The starting design is a 93-residue minibinder that lays three helices against a mostly helical face of an EthD domain-containing protein from Corynespora cassiicola Philippines. All structures and binding effects described here are computed, not measured.

Target: MGYTIFAIQTRKSELTPNQFMDYYDNVHIPILKECVGDAFPKKHSRYFVSRQPAEEGKEDKHVPVVFYCKPEEITYDVIAIMEFEDFEAFLRFHEAYDKNPRKAEMDADQASFVDFSKLKAVATEDPHVTER

Starting binder: METEEEKRRRAARNILEMFRERVRSIEENPEEIEELSEQTGVPPAELLEGTAARIRGALNKYAEEDPEFRGEYSEEDVEALVARVLRAAAEAQ

Predicted starting complex, target first:
């Protein structure tokens, strides 16, 4: 039906979660759309990990809200979900990015707020949905 | 409680501070750009020139789209950051 990519990203260590979210939404997304044009995914969703400052707020730590693990096990800050109409649309996006005359600028932009050494991206199966 | 105007100003300050920290990190950790070059396949000087373009483009775009942002930083502030990155790019050539 469609083709979906999950990008699992970690903010650069010097950033707060708010700085990360603001840059992603207000700087990164616009330049990505501008550079790849019509190849931009049908939908680009960002699910930011909810984080709260350590109790005193003096540490640069921002603790994730977790349910079934230790907080230190959650090292990422966002799951970015790109939805494409089909695999061909994804290939057009990939080529538009990879062969873009502004590729260096796009990579530099992502490197301004994302830790590239921890970046992971994976394709998923079609969504399996159960509704109430 | 926070108005849309207040959110935009906070975002602008956050982005400016991010770029200040990024430039400082580039100057203090020159090996980082070499590692990024290996990961992306983009030469170090081009990544640094790209970074300068992003600083200029992002901060000037805010100033053009929201005149109230001009009170947060000047064009000279932006160009000072850009010059530091371009100096690093020249050294990486």
């Amino acid at each position: 039906m469609g083709y979906t990519i999950f990008a699992i990203q970690t903010r650069k260590s010097e950033l707060t979660p708010n700085q990360f979210m603001d840059y992603y939404d207000n700087v990164h997304i616009p330049i990505l759309k501008e550079c790849v044009g019509d190849a931009f995914p049908k939908k680009h969703s960002r699910y930011f990990v909810s984080r709260q400052p350590a109790e005193e707020g003096k540490e640069d730590k921002h603790v994730p809200v977790v349910f079934y693990c230790k907080p230190e096990e959650i090292t990422y800050d966002v799951i970015a979900i790109m939805e494409f109409e089909d695999f061909e649309a994804f290939l057009r996006f990939h080529e538009a990015y990879d062969k873009n005359p502004r590729k260096a600028e796009m990579d530099a932009d992502q490197a301004s707020f994302v830790d590239f050494s921890k970046l992971k991206a994976v394709a998923t199966e079609d969504p399996h949905v159960t509704e109430r | 409680m926070e108005t849309e105007e207040e959110k935009r100003r906070r975002a602008a300050r956050n982005i400016l501070e991010m770029f200040r920290e990024r430039v400082r990190s580039i100057e203090e950790n020159p090996e980082e750009i070499e590692e990024l070059s290996e990961q992306t396949g983009v030469p170090p000087a081009e990544l640094l020139e790209g970074t300068a373009a992003r600083i200029r483009g992002a901060l000037n775009k805010y100033a053009e789209e929201d005149p109230e942002f001009r009170g947060e930083y000047s064009e000279e502030d932006v160009e000072a950051l850009v010059a530091r990155v371009l100096r690093a790019a020249a050294e990486a050539q």

On binder helix 1, I15, M18 and F19 gather around target Y23, while R10 and N14 make polar contacts with target D22. On helix 2, E32 pairs with target K12, and L36 and T40 rest on target F116. From helix 3, R54 lies against target I31 and forms salt bridges with target E105 and D109. Each trial modifies the current lead, initially this design.

## Trial 1: Position 51

Q: Binder T51, on helix 3, only grazes target A108. What does T51I do?

A: It is predicted to impair binding. Isoleucine still just brushes A108, and binder A53 loses its contact with target E105. The added hydrophobic bulk apparently finds nothing to fill.

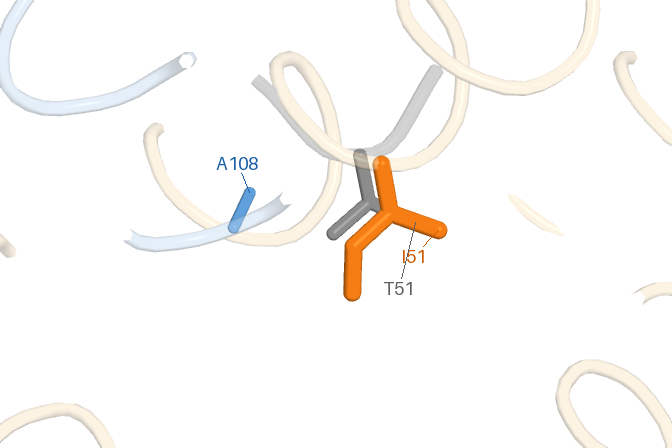
T51I beside target A108, with the old side chain gray, the new one orange and target residues blue. Here and below, any dashes link polar atoms that lie close in one sampled model; the description keeps to bonds found in a majority of the models.

## Trial 2: Position 62

Q: Binder Y62, on helix 3, lightly touches target N26 and V27. How does Y62S fare?

A: It scores far below the current lead. Serine makes no lasting target contact. So faint a contact hardly explains the loss; the aromatic ring may also support the binder's own fold.

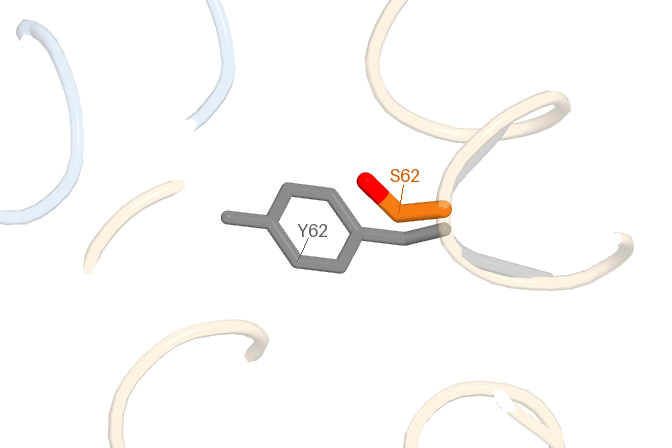
Y62S, with the old binder laid onto the new pose and no target residue close enough to draw.

## Trial 3: Positions 17 and 47

Q: Binder E17 skims target Q19, and binder L47 skims target A104, D107 and A108. What follows from E17H with L47V?

A: The variant ranks worse. H17 remains marginal, V47 falls out of contact, and binder I15 and L36 lose target Y23 and A111, respectively, despite some gains along helix 1. Shortening leucine may disturb how the helices sit, though either mutation could be responsible.

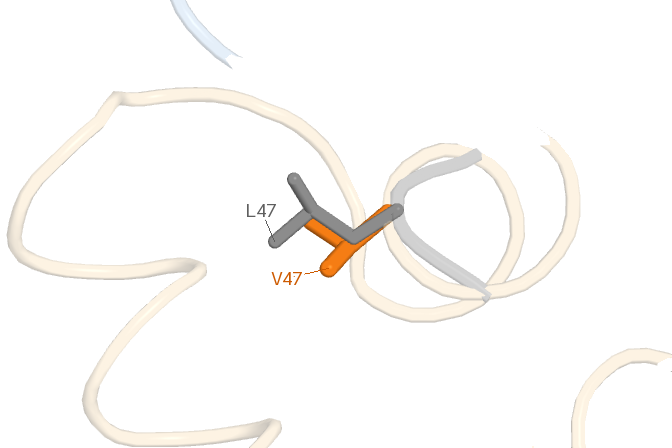
L47V, with the old binder laid onto the new pose and no target residue near enough to show.

## Trial 4: Positions 17 and 54

Q: Binder E17 has its light contact with target Q19, while binder R54 meets target I31, E105 and D109 and lies near the like-charged R102. What about E17L with R54K?

A: This is a much poorer predicted binder. L17 stays peripheral. K54 keeps I31 and the D109 salt bridge and reaches target Y23 and V27, but lets go of E105. Binder L36 also loses target A111 and F116. Lysine may be unable to span both acids as arginine's broad guanidinium group does, although E17L could contribute.

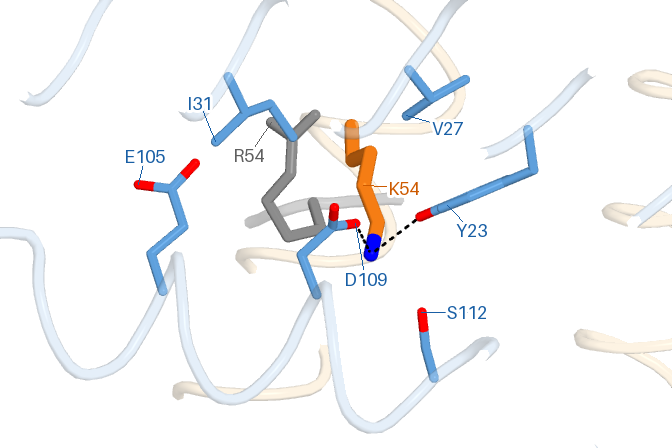
R54K among target Y23, V27, I31, E105, D109 and S112.

## Trial 5: Positions 25 and 51

Q: Binder S25 sits at the edge of target E14, and binder T51 at the edge of target A108. Where do S25Y and T51M leave the design?

A: They place it below the current lead. Y25 rests against E14, binder R22 gains a salt bridge to that same glutamate, and M51 hardly reaches A108. These gains do not explain the decline, though neither hydrophobic replacement for T51 has added packing.

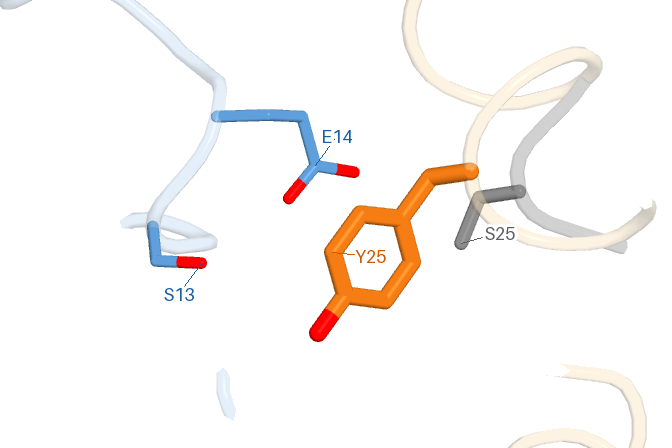
S25Y next to target S13 and E14.

## Trial 6: Positions 22 and 46

Q: Binder R22 lies near another positive charge, target K12, and binder E46 grazes target A104. What happens with R22N and E46I?

A: The pair is predicted to impair binding greatly. N22 just reaches target S112, I46 remains marginal, and binder A53 and R54 both lose packing against target E105. Any relief of charge repulsion seems outweighed, perhaps by that shift along helix 3.

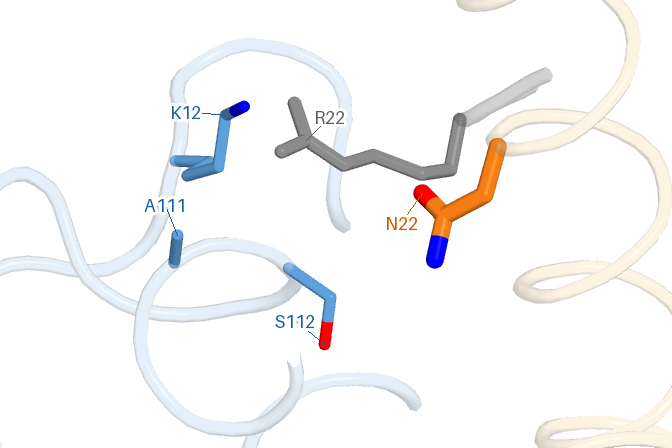
R22N with target K12, A111 and S112.

## Trial 7: Positions 47 and 53

Q: On helix 3, binder L47 brushes target A104, D107 and A108, and binder A53 sits against target E105. How do L47I and A53Y rank?

A: Far worse, and the complex has no reliable predicted arrangement, so new contacts cannot be read. Tyrosine may be too large for alanine's space, or the beta-branched isoleucine may suit the helix less well than leucine.

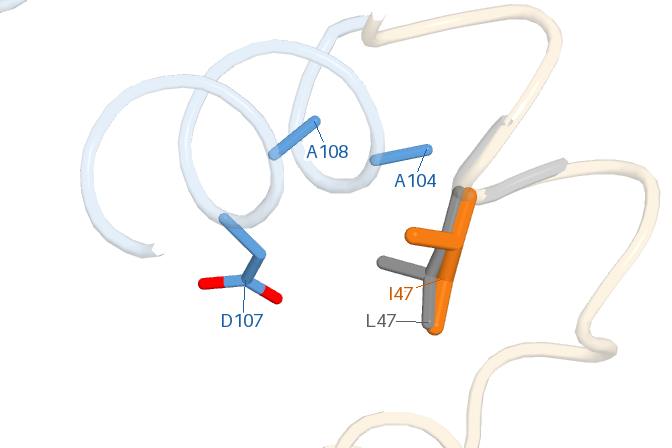
L47I near target A104, D107 and A108, with the variant laid onto the earlier design's pose.

## Trial 8: Positions 19 and 21

Q: On helix 1, binder F19 leans on target Y23, and binder E21 hardly touches target E14. What comes of F19Y with E21M?

A: The variant scores far above the starting design and becomes the current lead, carrying both mutations forward. Y19 keeps the ring contact and adds a hydrogen bond to target Y23. M21 lies against target E14, replacing an acid near an acid with a flexible, neutral side chain. Both changes plausibly help, but their shares cannot be separated.

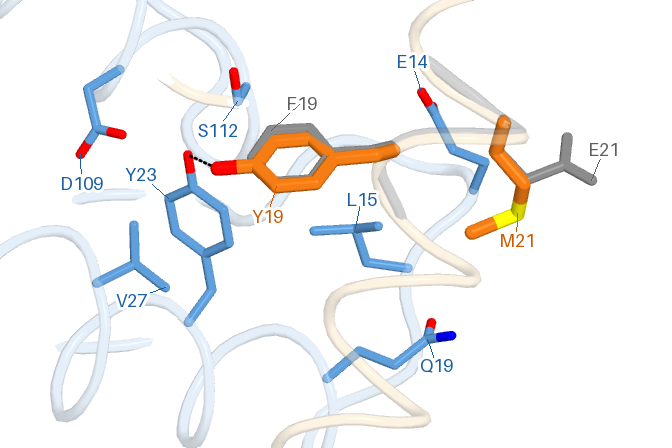
F19Y and E21M, with target residues including E14, L15, Q19 and Y23.

## Trial 9: Positions 19 and 22

Q: Binder Y19 now packs against and hydrogen-bonds to target Y23, and binder R22 remains near target K12. What is the effect of Y19D with R22N?

A: The result is a poorer predicted binder. D19 has no persistent target contact, while N22 settles on target S112. Binder I15 loses Y23, and binder R54 shifts toward it, giving up packing on target E105. Removing the ring probably leaves a gap beside Y23, though R22N may share the cost.

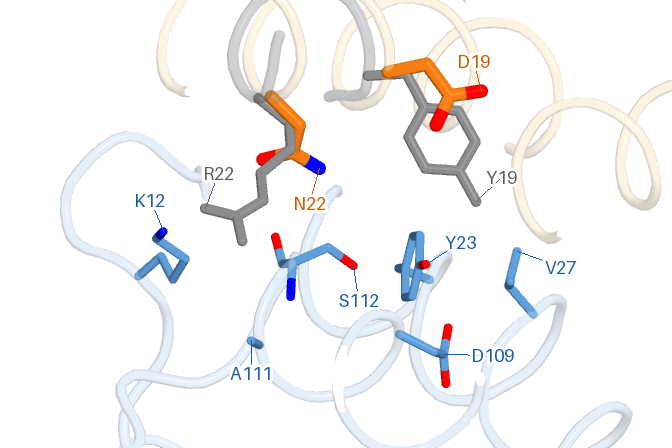
R22N and Y19D, with target residues including K12, Y23, D109 and S112.

## Trial 10: Position 15

Q: Binder I15, on helix 1, contacts target Y23 and V27. How does I15T compare?

A: It is predicted to improve binding and joins the current lead. T15 keeps Y23 but not V27, which binder Y62 now contacts. Binder M18 trades target Q19 for S112. Threonine retains isoleucine's branching with less bulk, which may let its neighbours settle more comfortably.

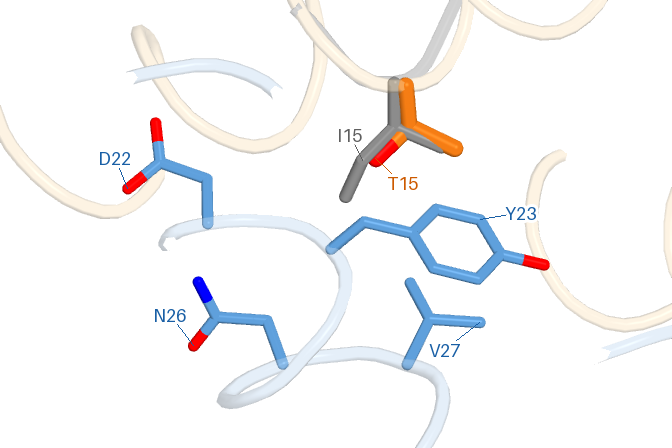
I15T among target D22, Y23, N26 and V27.

## Trial 11: Positions 19 and 58

Q: Binder Y19 has its hydrogen bond and ring contact with target Y23, while binder A58 now only grazes target V27. What do Y19F and A58H bring?

A: The design ranks far worse. F19 keeps the packing without the hydrogen bond. H58 presses on V27, binder Y62 loses that contact, and binder M18 loses target S112. The missing hydroxyl may matter, but the D19 variant lost the same bond at less cost, so crowding by histidine is also a suspect.

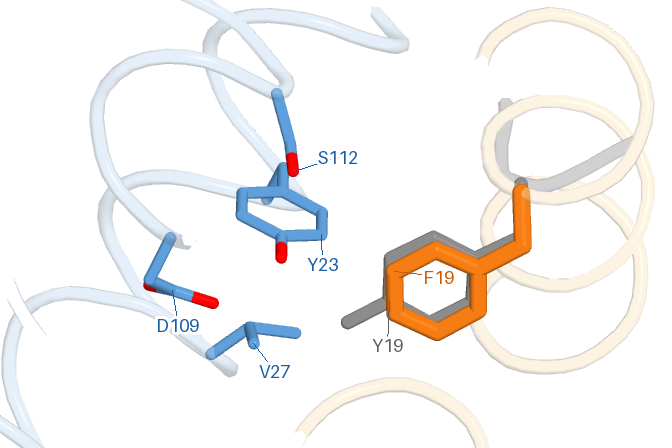
Y19F with target Y23, V27, D109 and S112.

## Trial 12: Positions 42 and 54

Q: Binder V42, in a loop, rests on target A104, and binder R54 spans target I31, E105 and D109. How does the design respond to V42Y with R54L?

A: It falls far below the current lead. Y42 keeps A104 and adds packing and a hydrogen bond with target K103. L54 touches only D109, and binder A11 and N14 lose packing on target D22 and Q19, respectively. Leucine cannot form salt bridges, a likely cost beside these acids, though V42Y is untested alone.

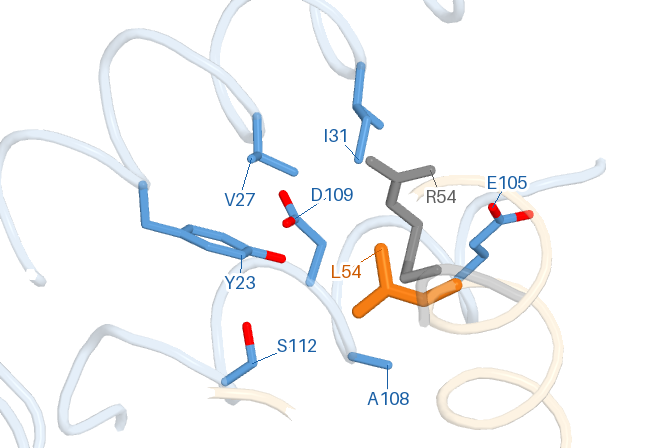
R54L, with target residues including I31, E105, A108 and D109.

## Trial 13: Positions 50 and 54

Q: Binder G50 lightly touches target A104, E105 and A108, a helical turn from binder R54 and its salt bridges to target E105 and D109. What results from G50A with R54P?

A: A far poorer predicted binder. A50 fits against A104 and E105, and P54 touches target I31 and E105, but the salt bridges vanish. Proline also lacks the backbone NH that a helix needs, making it the likelier cause.

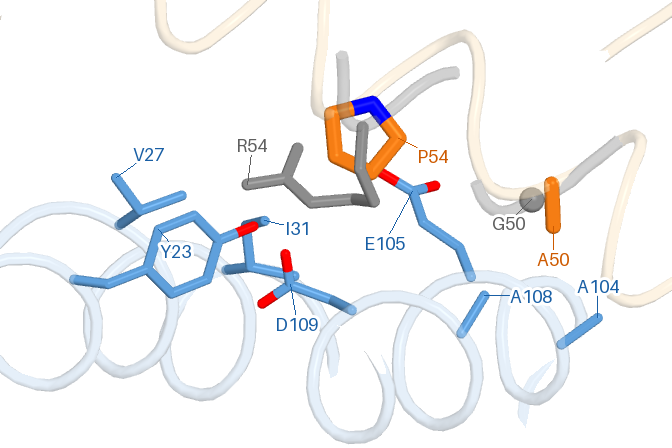
R54P and G50A, with target residues including I31, A104, E105 and D109.

## Trial 14: Positions 11 and 22

Q: Binder A11 nestles against target D22 and N26, and binder R22 is close to target K12. What do A11G and R22K do together?

A: They are predicted to impair binding severely, and the binder's placement becomes uncertain. Glycine removes a contacting methyl group and may loosen helix 1. Lysine preserves the charge but might not reproduce arginine's fit.

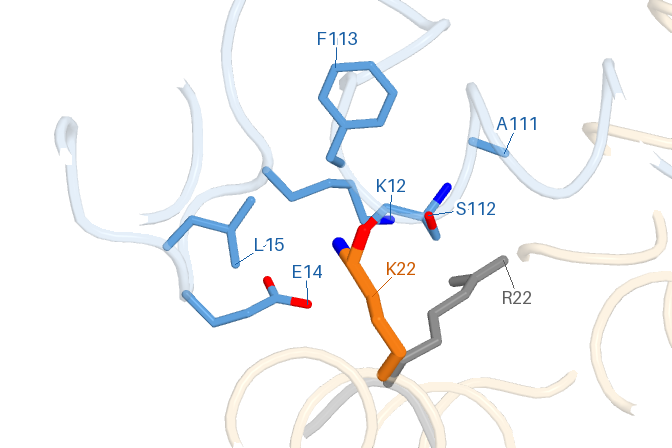
R22K, with target residues including K12, E14, A111 and S112.

## Trial 15: Position 16

Q: Binder L16, on helix 1, makes no consistent contact with the target. What does L16A change?

A: The variant ranks about level with the current lead and is not carried forward. Alanine also stays clear of the target and readily forms helices, which probably explains the tolerance.

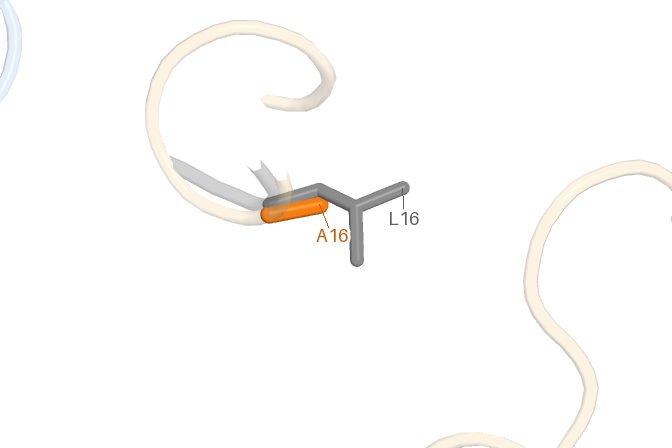
L16A, with no target residue close enough to draw.

## Trial 16: Positions 18 and 73

Q: Binder M18 contacts target L15, Y23 and S112, while binder Y73 lies in a loop without regular target contact. How do M18V and Y73M fare?

A: The variant ranks better, and both mutations enter the current lead. V18 keeps the same partners, and M73 stays off the interface. Binder T15 gains target V27, binder M21 gains target L15, and binder R22 gains target A111. Meanwhile, the contacts of binder A11 with target D22 and binder Y62 with target V27 lapse, as does binder R54's salt bridge to target E105. Compact valine may let helix 1 sit closer, but Y73M could act through the fold.

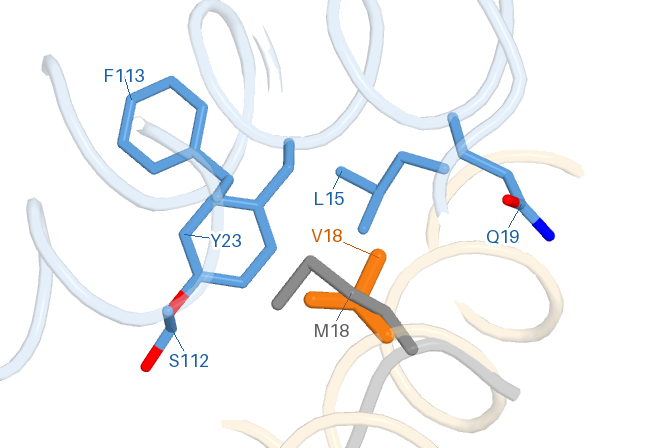
M18V among target L15, Q19, Y23, S112 and F113.

## Trial 17: Positions 32 and 54

Q: Binder E32 forms a salt bridge with target K12. Binder R54 forms one with target D109 and also touches target I31 and E105. What follows from E32R with R54H?

A: The variant scores far below the current lead, with no dependable model of how it docks. E32R puts a positive charge where lysine's partner was, and histidine is shorter than arginine and mostly neutral. Either could undo an electrostatic anchor.

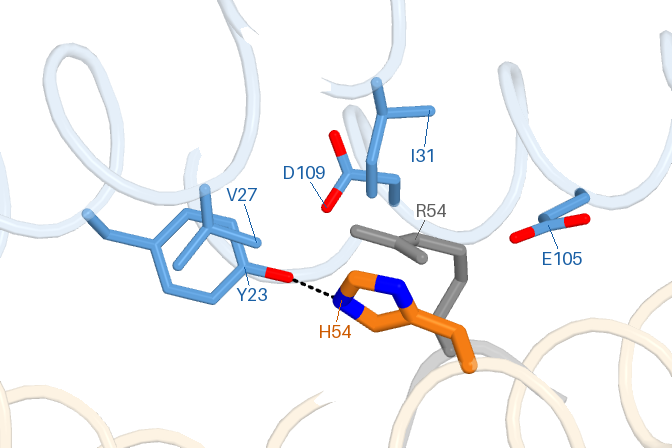
R54H with target Y23, V27, I31, E105 and D109.

## What the predictions favor

The best design overall comes from trial 16 and carries I15T, M18V, F19Y, E21M and Y73M. It ranks far better than the start, with a confidently predicted interface.

Final binder: METEEEKRRRAARNTLEVYRMRVRSIEENPEEIEELSEQTGVPPAELLEGTAARIRGALNKYAEEDPEFRGEMSEEDVEALVARVLRAAAEAQ

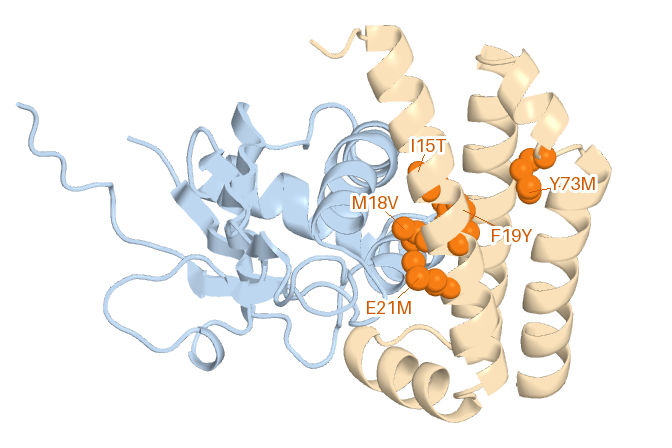
The final complex, with the target pale blue, the binder pale orange and side chains that differ from the start as orange spheres.

Around target Y23, the predictions favor compact branched side chains at binder positions 15 and 18 and a tyrosine at 19 that can both pack and hydrogen-bond. A neutral methionine at 21 suits target E14 and L15. Of these choices, only T15 was tested alone.

The modelled polar anchors are binder R10 and N14 on target D22, binder E32 on target K12, and binder R54 on target D109. Binder L36, Q39 and T40 cover target F116, and binder V42 rests on target K103 and A104. Arginine appears preferable at both 54 and 22, despite nearby positive charges: every variant replacing either ranks worse, though each carries a second mutation.

The single mutations argue against isoleucine at binder position 51 and serine at 62. More tentatively, the paired ones argue for keeping leucine at 47 and alanine at 11, 53 and 58, and for avoiding helix-weakening residues or a charge reversal opposite target K12.